User: The target is a C-type lysozyme inhibitor domain-containing protein: MKKLLAVAPFALLLSACATNAPITTTPETNTQPVVQSFTCEDNGQLTAAYTANGQTANLNVTLPKVGLTNAKITMEQAVSGSGARYVNNVNPKTTYDWHTKADYGIMTITSDNGQQYQVNCQL

The starting nanobody is: QVQLVESGGALVQPGGSLRLSCAASGFTIKDFIMRWYRQAPGKEREWVAGISSDSGETSYEDSVKGRFTISRDDARNTVYLQMNSLKPEDTAVYYCAKQVYRGGAPASYYWGQGTQVTVSS

Predicted starting complex, target first:
């Protein structure tokens, strides 16, 4: 008689039923994205909307010093030692790097000549 | 294992059109920027086009703007390059690419084997 099964089902409910991600053909559509608004140095502003799986960041960036006004920049997640790092180098001549942790973030824009522009941003 | 397989390269006359395909396996392209590069004989491999993961942003090398269009079909795990108004200088092996990020290191790429495009009378 045993309720051995009772133990196993409870453990599985939490993670294993994460929609059976490999089985579900339901796209990992970010039905409820996380949205953050940052104030940046140099009179900048940055809004970040993250997909639920954390692999994409959709940014709206205003950085007057580099001529960005409401620029929409879609970023892919990259490897990071701490926090979260997102990159857009759709054009490899200009790399956008958004590194965020807790309540702050750093936007780094790198030209193909190696020149960098960097601003700190805060929620 | 990550694999990228390009196809659709052919011999065409100047002014012609081709559509290249890049079938990906071993990963799902939907979360990644995808790119096309090309390499002409004796030259360095050069970037041609890129597309963001949501297809909202595309970018092109100046010499192909207005003639080439990159697109993606995430359900088929495939990237495309539509090439119109082809010129002899477009002759090259075309490669699909996925960037690999390693902390602190310069970017590296997974490449396919390439598909030959030849534009000649």

Where do they meet?

Expert: The nanobody covers target strand residues T74, E76, V87 and N88, and loop residues including Q55, A78 and N89 to P92. Numbering runs sequentially along each chain, not by an antibody scheme. All structures and binding effects here come from computation rather than experiment.

User: In the binder's CDR2, E57 hydrogen-bonds to target N88 and rests against V90. What does E57K do?

Expert: The mutant ranks far lower, so the start remains the running best. No reliable pose emerges for it. Reversing the charge probably costs the N88 bond, since lysine cannot accept a hydrogen bond as glutamate does.

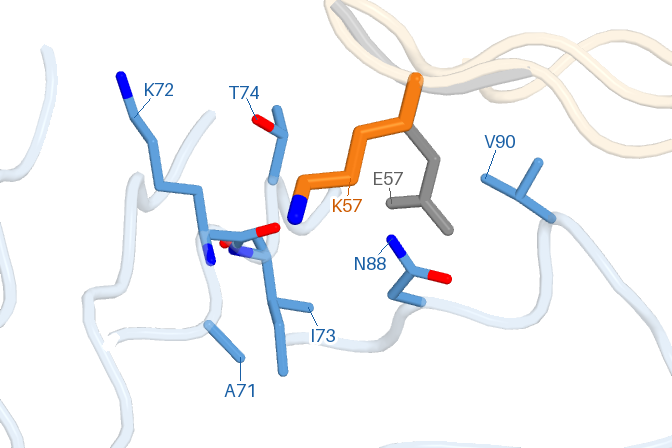
E57K laid onto the earlier pose near target N88 and V90, with the old side chain gray, the new one orange and target residues blue. Only one of the repeated predictions is pictured each time, with dashes for its possible hydrogen bonds; a bond that most other predictions lack is treated as absent in the text.

User: Binder D54, also in CDR2, touches and hydrogen-bonds to target T74. How about D54H?

Expert: It is predicted to be tolerated, with no gain, and D54 stays. The pose shifts, leaving histidine grazing target Q55 and T56. A new bond from binder S53 to target E76 may offset the lost contacts with T74, Q55 and V90.

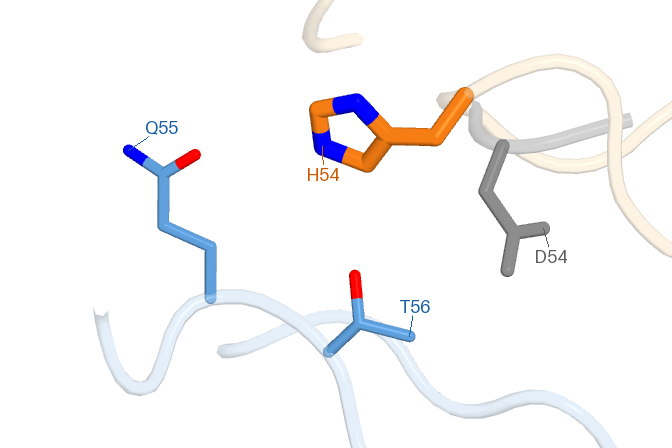
D54H near target Q55 and T56, with the old binder laid onto the new pose.

User: F32 in CDR1 only brushes target E76. What happens with F32K?

Expert: The modelled interaction gets much stronger, and this mutant becomes the running best. Lysine hydrogen-bonds to target Q55, while its binder neighbour D31 gains bonds to target N53 and T56. A long polar side chain seems to suit this polar patch better than an underused ring.

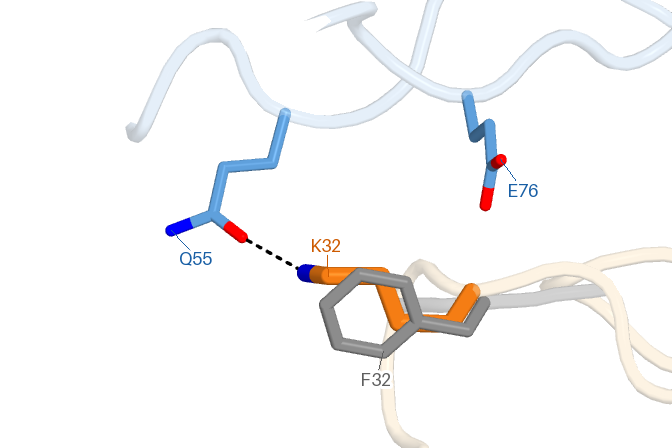
F32K with target Q55 and E76.

User: G103 in CDR3 lies just within reach of target V79, S80 and R85. What about G103D?

Expert: The ranking hardly moves, and the swap is not kept. Aspartate skims the same target residues plus G81, and forms no salt bridge with R85, so its charge apparently goes unused.

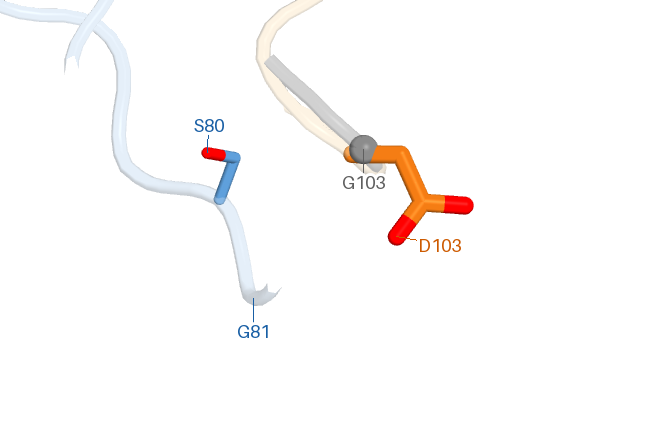
G103D with target S80 and G81.

User: Binder G104 makes a backbone-to-backbone hydrogen bond with target V79. How does G104K fare?

Expert: It ranks lower than the running best. Lysine finds no lasting contact, the V79 bond disappears, and binder Y101 loses its bond to target E76. Glycine may permit a loop shape that lysine disfavors.

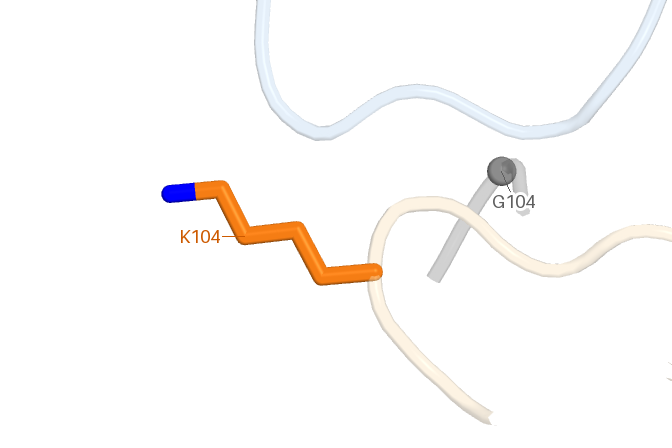
G104K, with the old binder laid onto the new pose and no target residue close enough to draw.

User: And G104D, with the opposite charge in place of that V79-bonded glycine?

Expert: This is also predicted to be damaging, so G104 stays. Aspartate has no steady partner, and the same bonds to target V79 and E76 go. Similar losses with opposite charges suggest a problem of backbone shape or space.

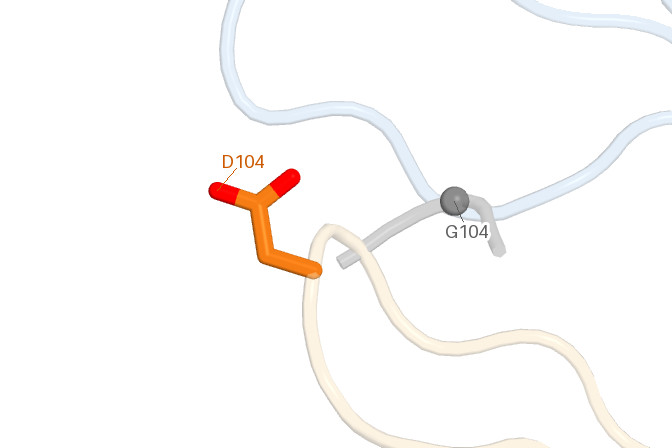
G104D, with the old binder laid onto the new pose and no target residue close enough to draw.

User: Y101 in CDR3 hydrogen-bonds to target E76 and lies against E76, A78 and V87. What does Y101F change?

Expert: The modelled interaction is about as strong as before, and tyrosine is retained. Phenylalanine keeps that packing and adds target N89, while binder K98 forms a salt bridge with target E76. The hydroxyl looks dispensable, perhaps because nearby contacts adjust.

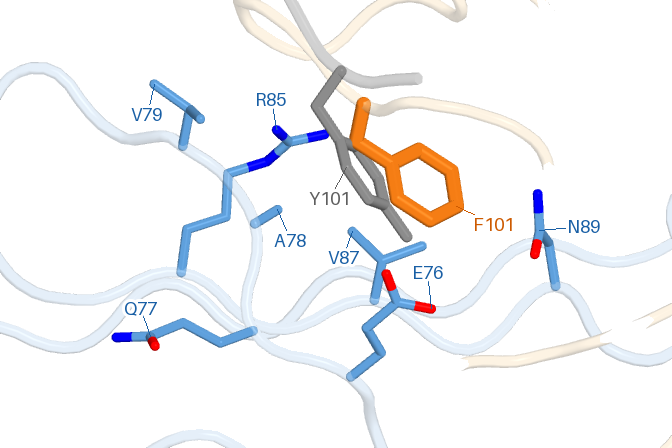
Y101F with target E76, A78, V87 and N89.

User: Back at binder G103, with its faint contacts to target V79, S80 and R85, what about G103Y?

Expert: This mutant ranks higher and is the new running best. Tyrosine lies along target V79, S80 and G81, plausibly giving that loop a broad surface to rest on. Elsewhere, binder K98 gains a salt bridge to target E76, and binder Y101 a hydrogen bond to target N89.

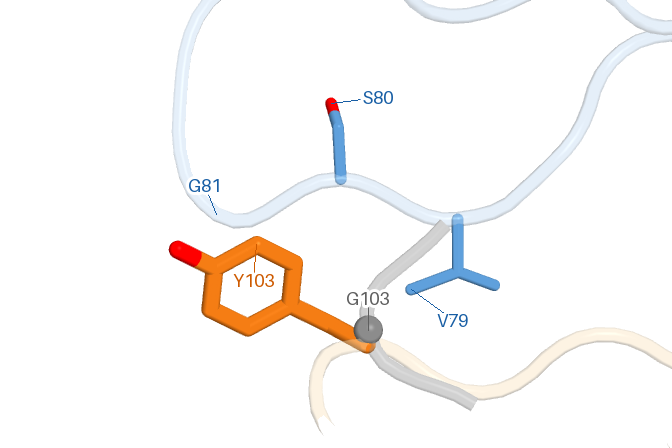
G103Y with target V79, S80 and G81.

User: S53 in CDR2 grazes target T56, T74 and M75. What comes of S53Q?

Expert: It ranks about level, so serine stays. Glutamine hydrogen-bonds to target T56 and the M75 backbone and leans on T74. However, binder D54 lets go of T74 and the binder's K98 salt bridge is lost, so the new contacts probably just replace old ones.

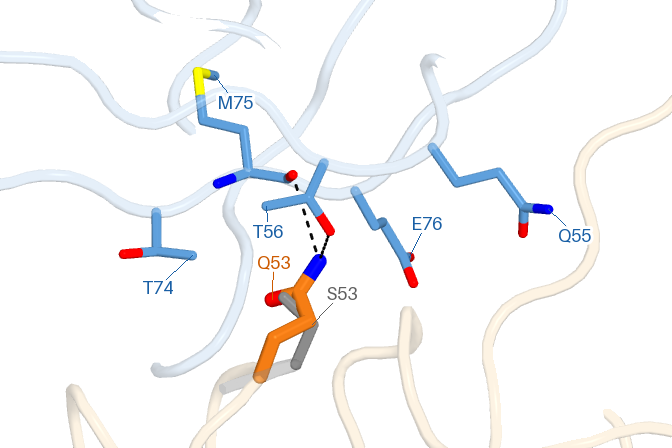
S53Q with target T56, T74 and M75.

User: Binder Y101 now sits against target A78 and V87 and bonds to N89. How does Y101L do?

Expert: The modelled interaction gets much weaker, and the swap is dropped. Leucine still touches A78 and V87, but the N89 bond goes, and binder Y103 loses target S80 and G81. Since phenylalanine is tolerated in an earlier background, the ring probably matters most, perhaps by bracing CDR3.

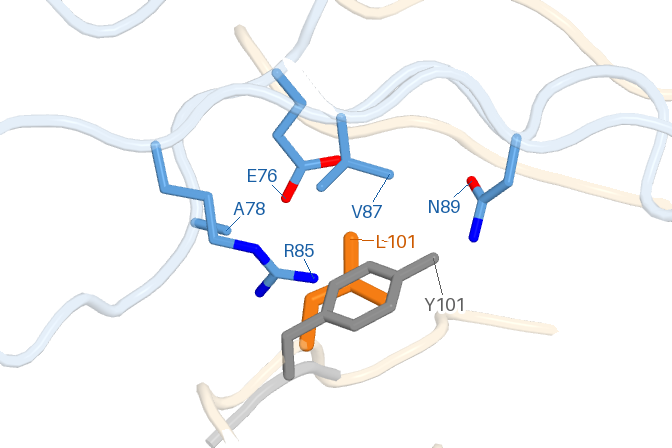
Y101L with target A78, V87 and N89.

User: Binder Y103 covers target V79, S80 and G81. What about Y103L?

Expert: The swap is predicted to be tolerated but brings no advantage, so Y103 remains. Leucine settles against target R85 instead, and binder S53 gains a bond to target T56. These alternative contacts may make up for leaving the loop.

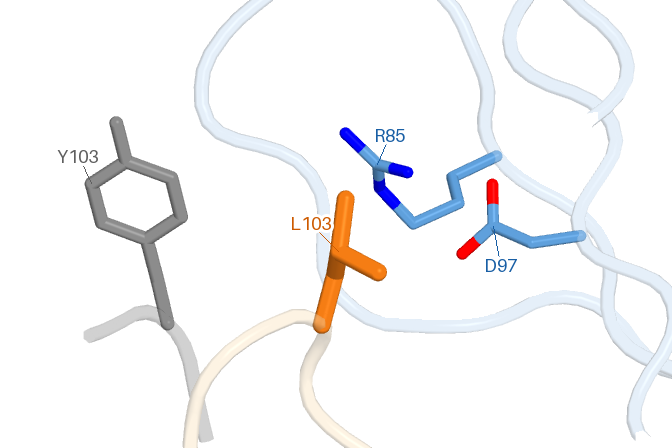
Y103L near target R85 and D97, with the old binder laid onto the new pose.

User: I33 in CDR1 nestles against target E76, N88 and V90, and its backbone bonds to E76. What does I33H do?

Expert: There is little change in rank, and isoleucine is kept. Histidine preserves the E76 bond, contacts target M75, E76 and V90, and bonds to the backbones of T74 and V87. Binder R35 and K98 lose contacts, which may cancel the gain.

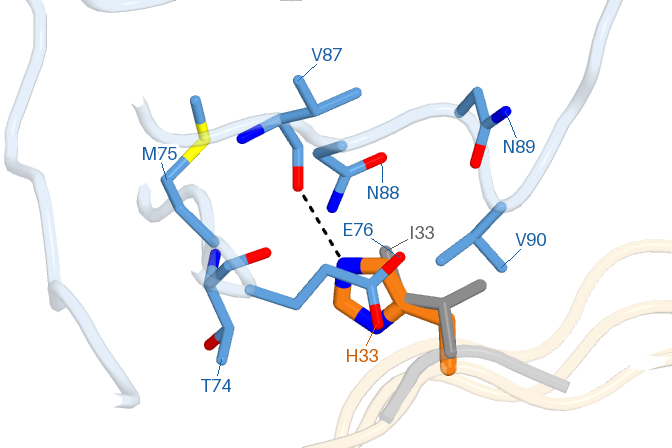
I33H with target T74, M75, E76, V87 and V90.

User: G56 in CDR2 has no consistent contact with the target. How about G56Y?

Expert: It is predicted to be advantageous and joins the running best. The ring rests against target K72, with no other contact changes apparent. Lysine's long hydrocarbon stem and positive tip both pair well with aromatic rings, which likely explains the gain.

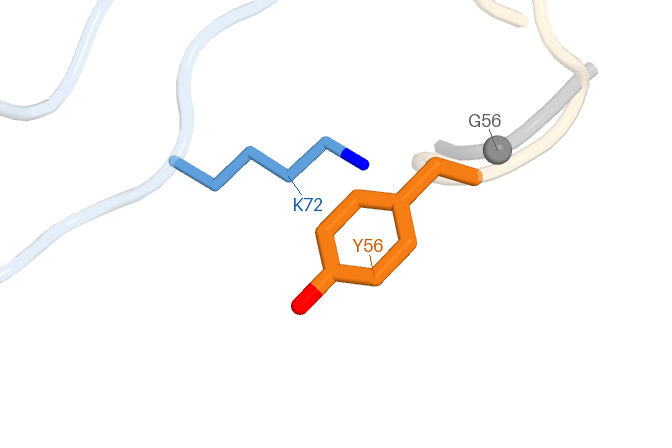
G56Y with target K72.

User: With binder Y56 against target K72, what does Y56L do?

Expert: The mutant ranks lower, so tyrosine stays. Leucine scarcely reaches K72, and a salt bridge between binder D54 and that lysine is lost. The flat ring may hold K72 in place in a way that a branched side chain cannot.

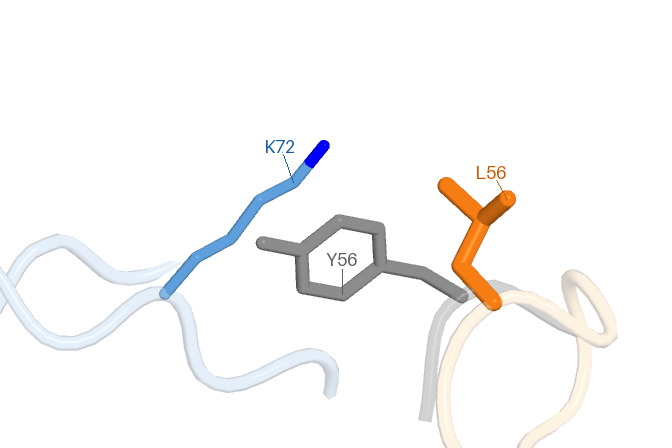
Y56L with target K72.

User: In this background, binder Y103 lies on target S80 and G81. How does Y103L fare here?

Expert: This time the modelled interaction gets weaker, and Y103 is retained. Leucine again moves to target R85, but now binder D54 loses its bridge to target K72, and binder Y101 loses its hold on target E76. The cost of a swap seems to depend on which surrounding contacts it disturbs.

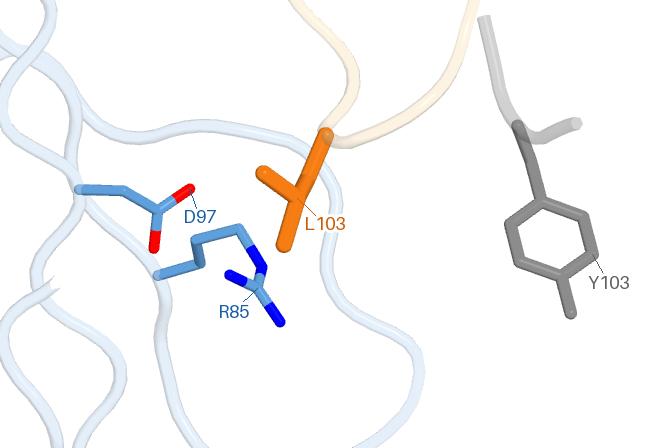
Y103L near target R85 and D97, with the old binder laid onto the new pose.

User: Which design ranks highest overall?

Expert: The one carrying F32K, G56Y and G103Y, which ranks far above the start and has a confidently predicted interface: QVQLVESGGALVQPGGSLRLSCAASGFTIKDKIMRWYRQAPGKEREWVAGISSDSYETSYEDSVKGRFTISRDDARNTVYLQMNSLKPEDTAVYYCAKQVYRYGAPASYYWGQGTQVTVSS

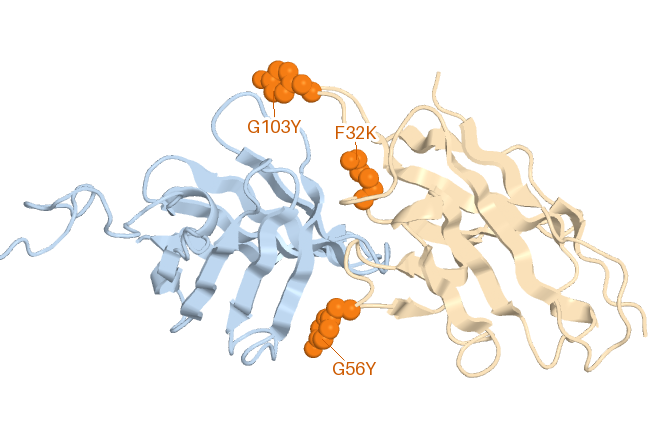
The whole final complex, with the target pale blue, the binder pale orange and the side chains that differ from the start as orange spheres.

User: What does this target want from a binder?

Expert: The predictions favor a polar network supported by aromatic rings. In CDR1, D31 and K32 supply hydrogen bonds to the target's N53, Q55 and T56 patch, while isoleucine or histidine at 33 fits against target E76 and V90. In CDR2, they favor acidic E57 facing target N88 and a tyrosine at 56 against target K72, which binder D54 also bridges. Binder R35, W47, S59 and Q99 hold the target's N89 to P92 loop, though no swap tests them.

In CDR3, they favor an aromatic ring at 101 over target A78 and V87, tyrosine at 103 along target S80 and G81, and glycine at 104. They disfavor lysine at binder position 57, either charge at 104, and leucine at 56, at 101 or, once Y56 is present, at 103. Extra hydrogen bonds that displace existing contacts bring no predicted gain.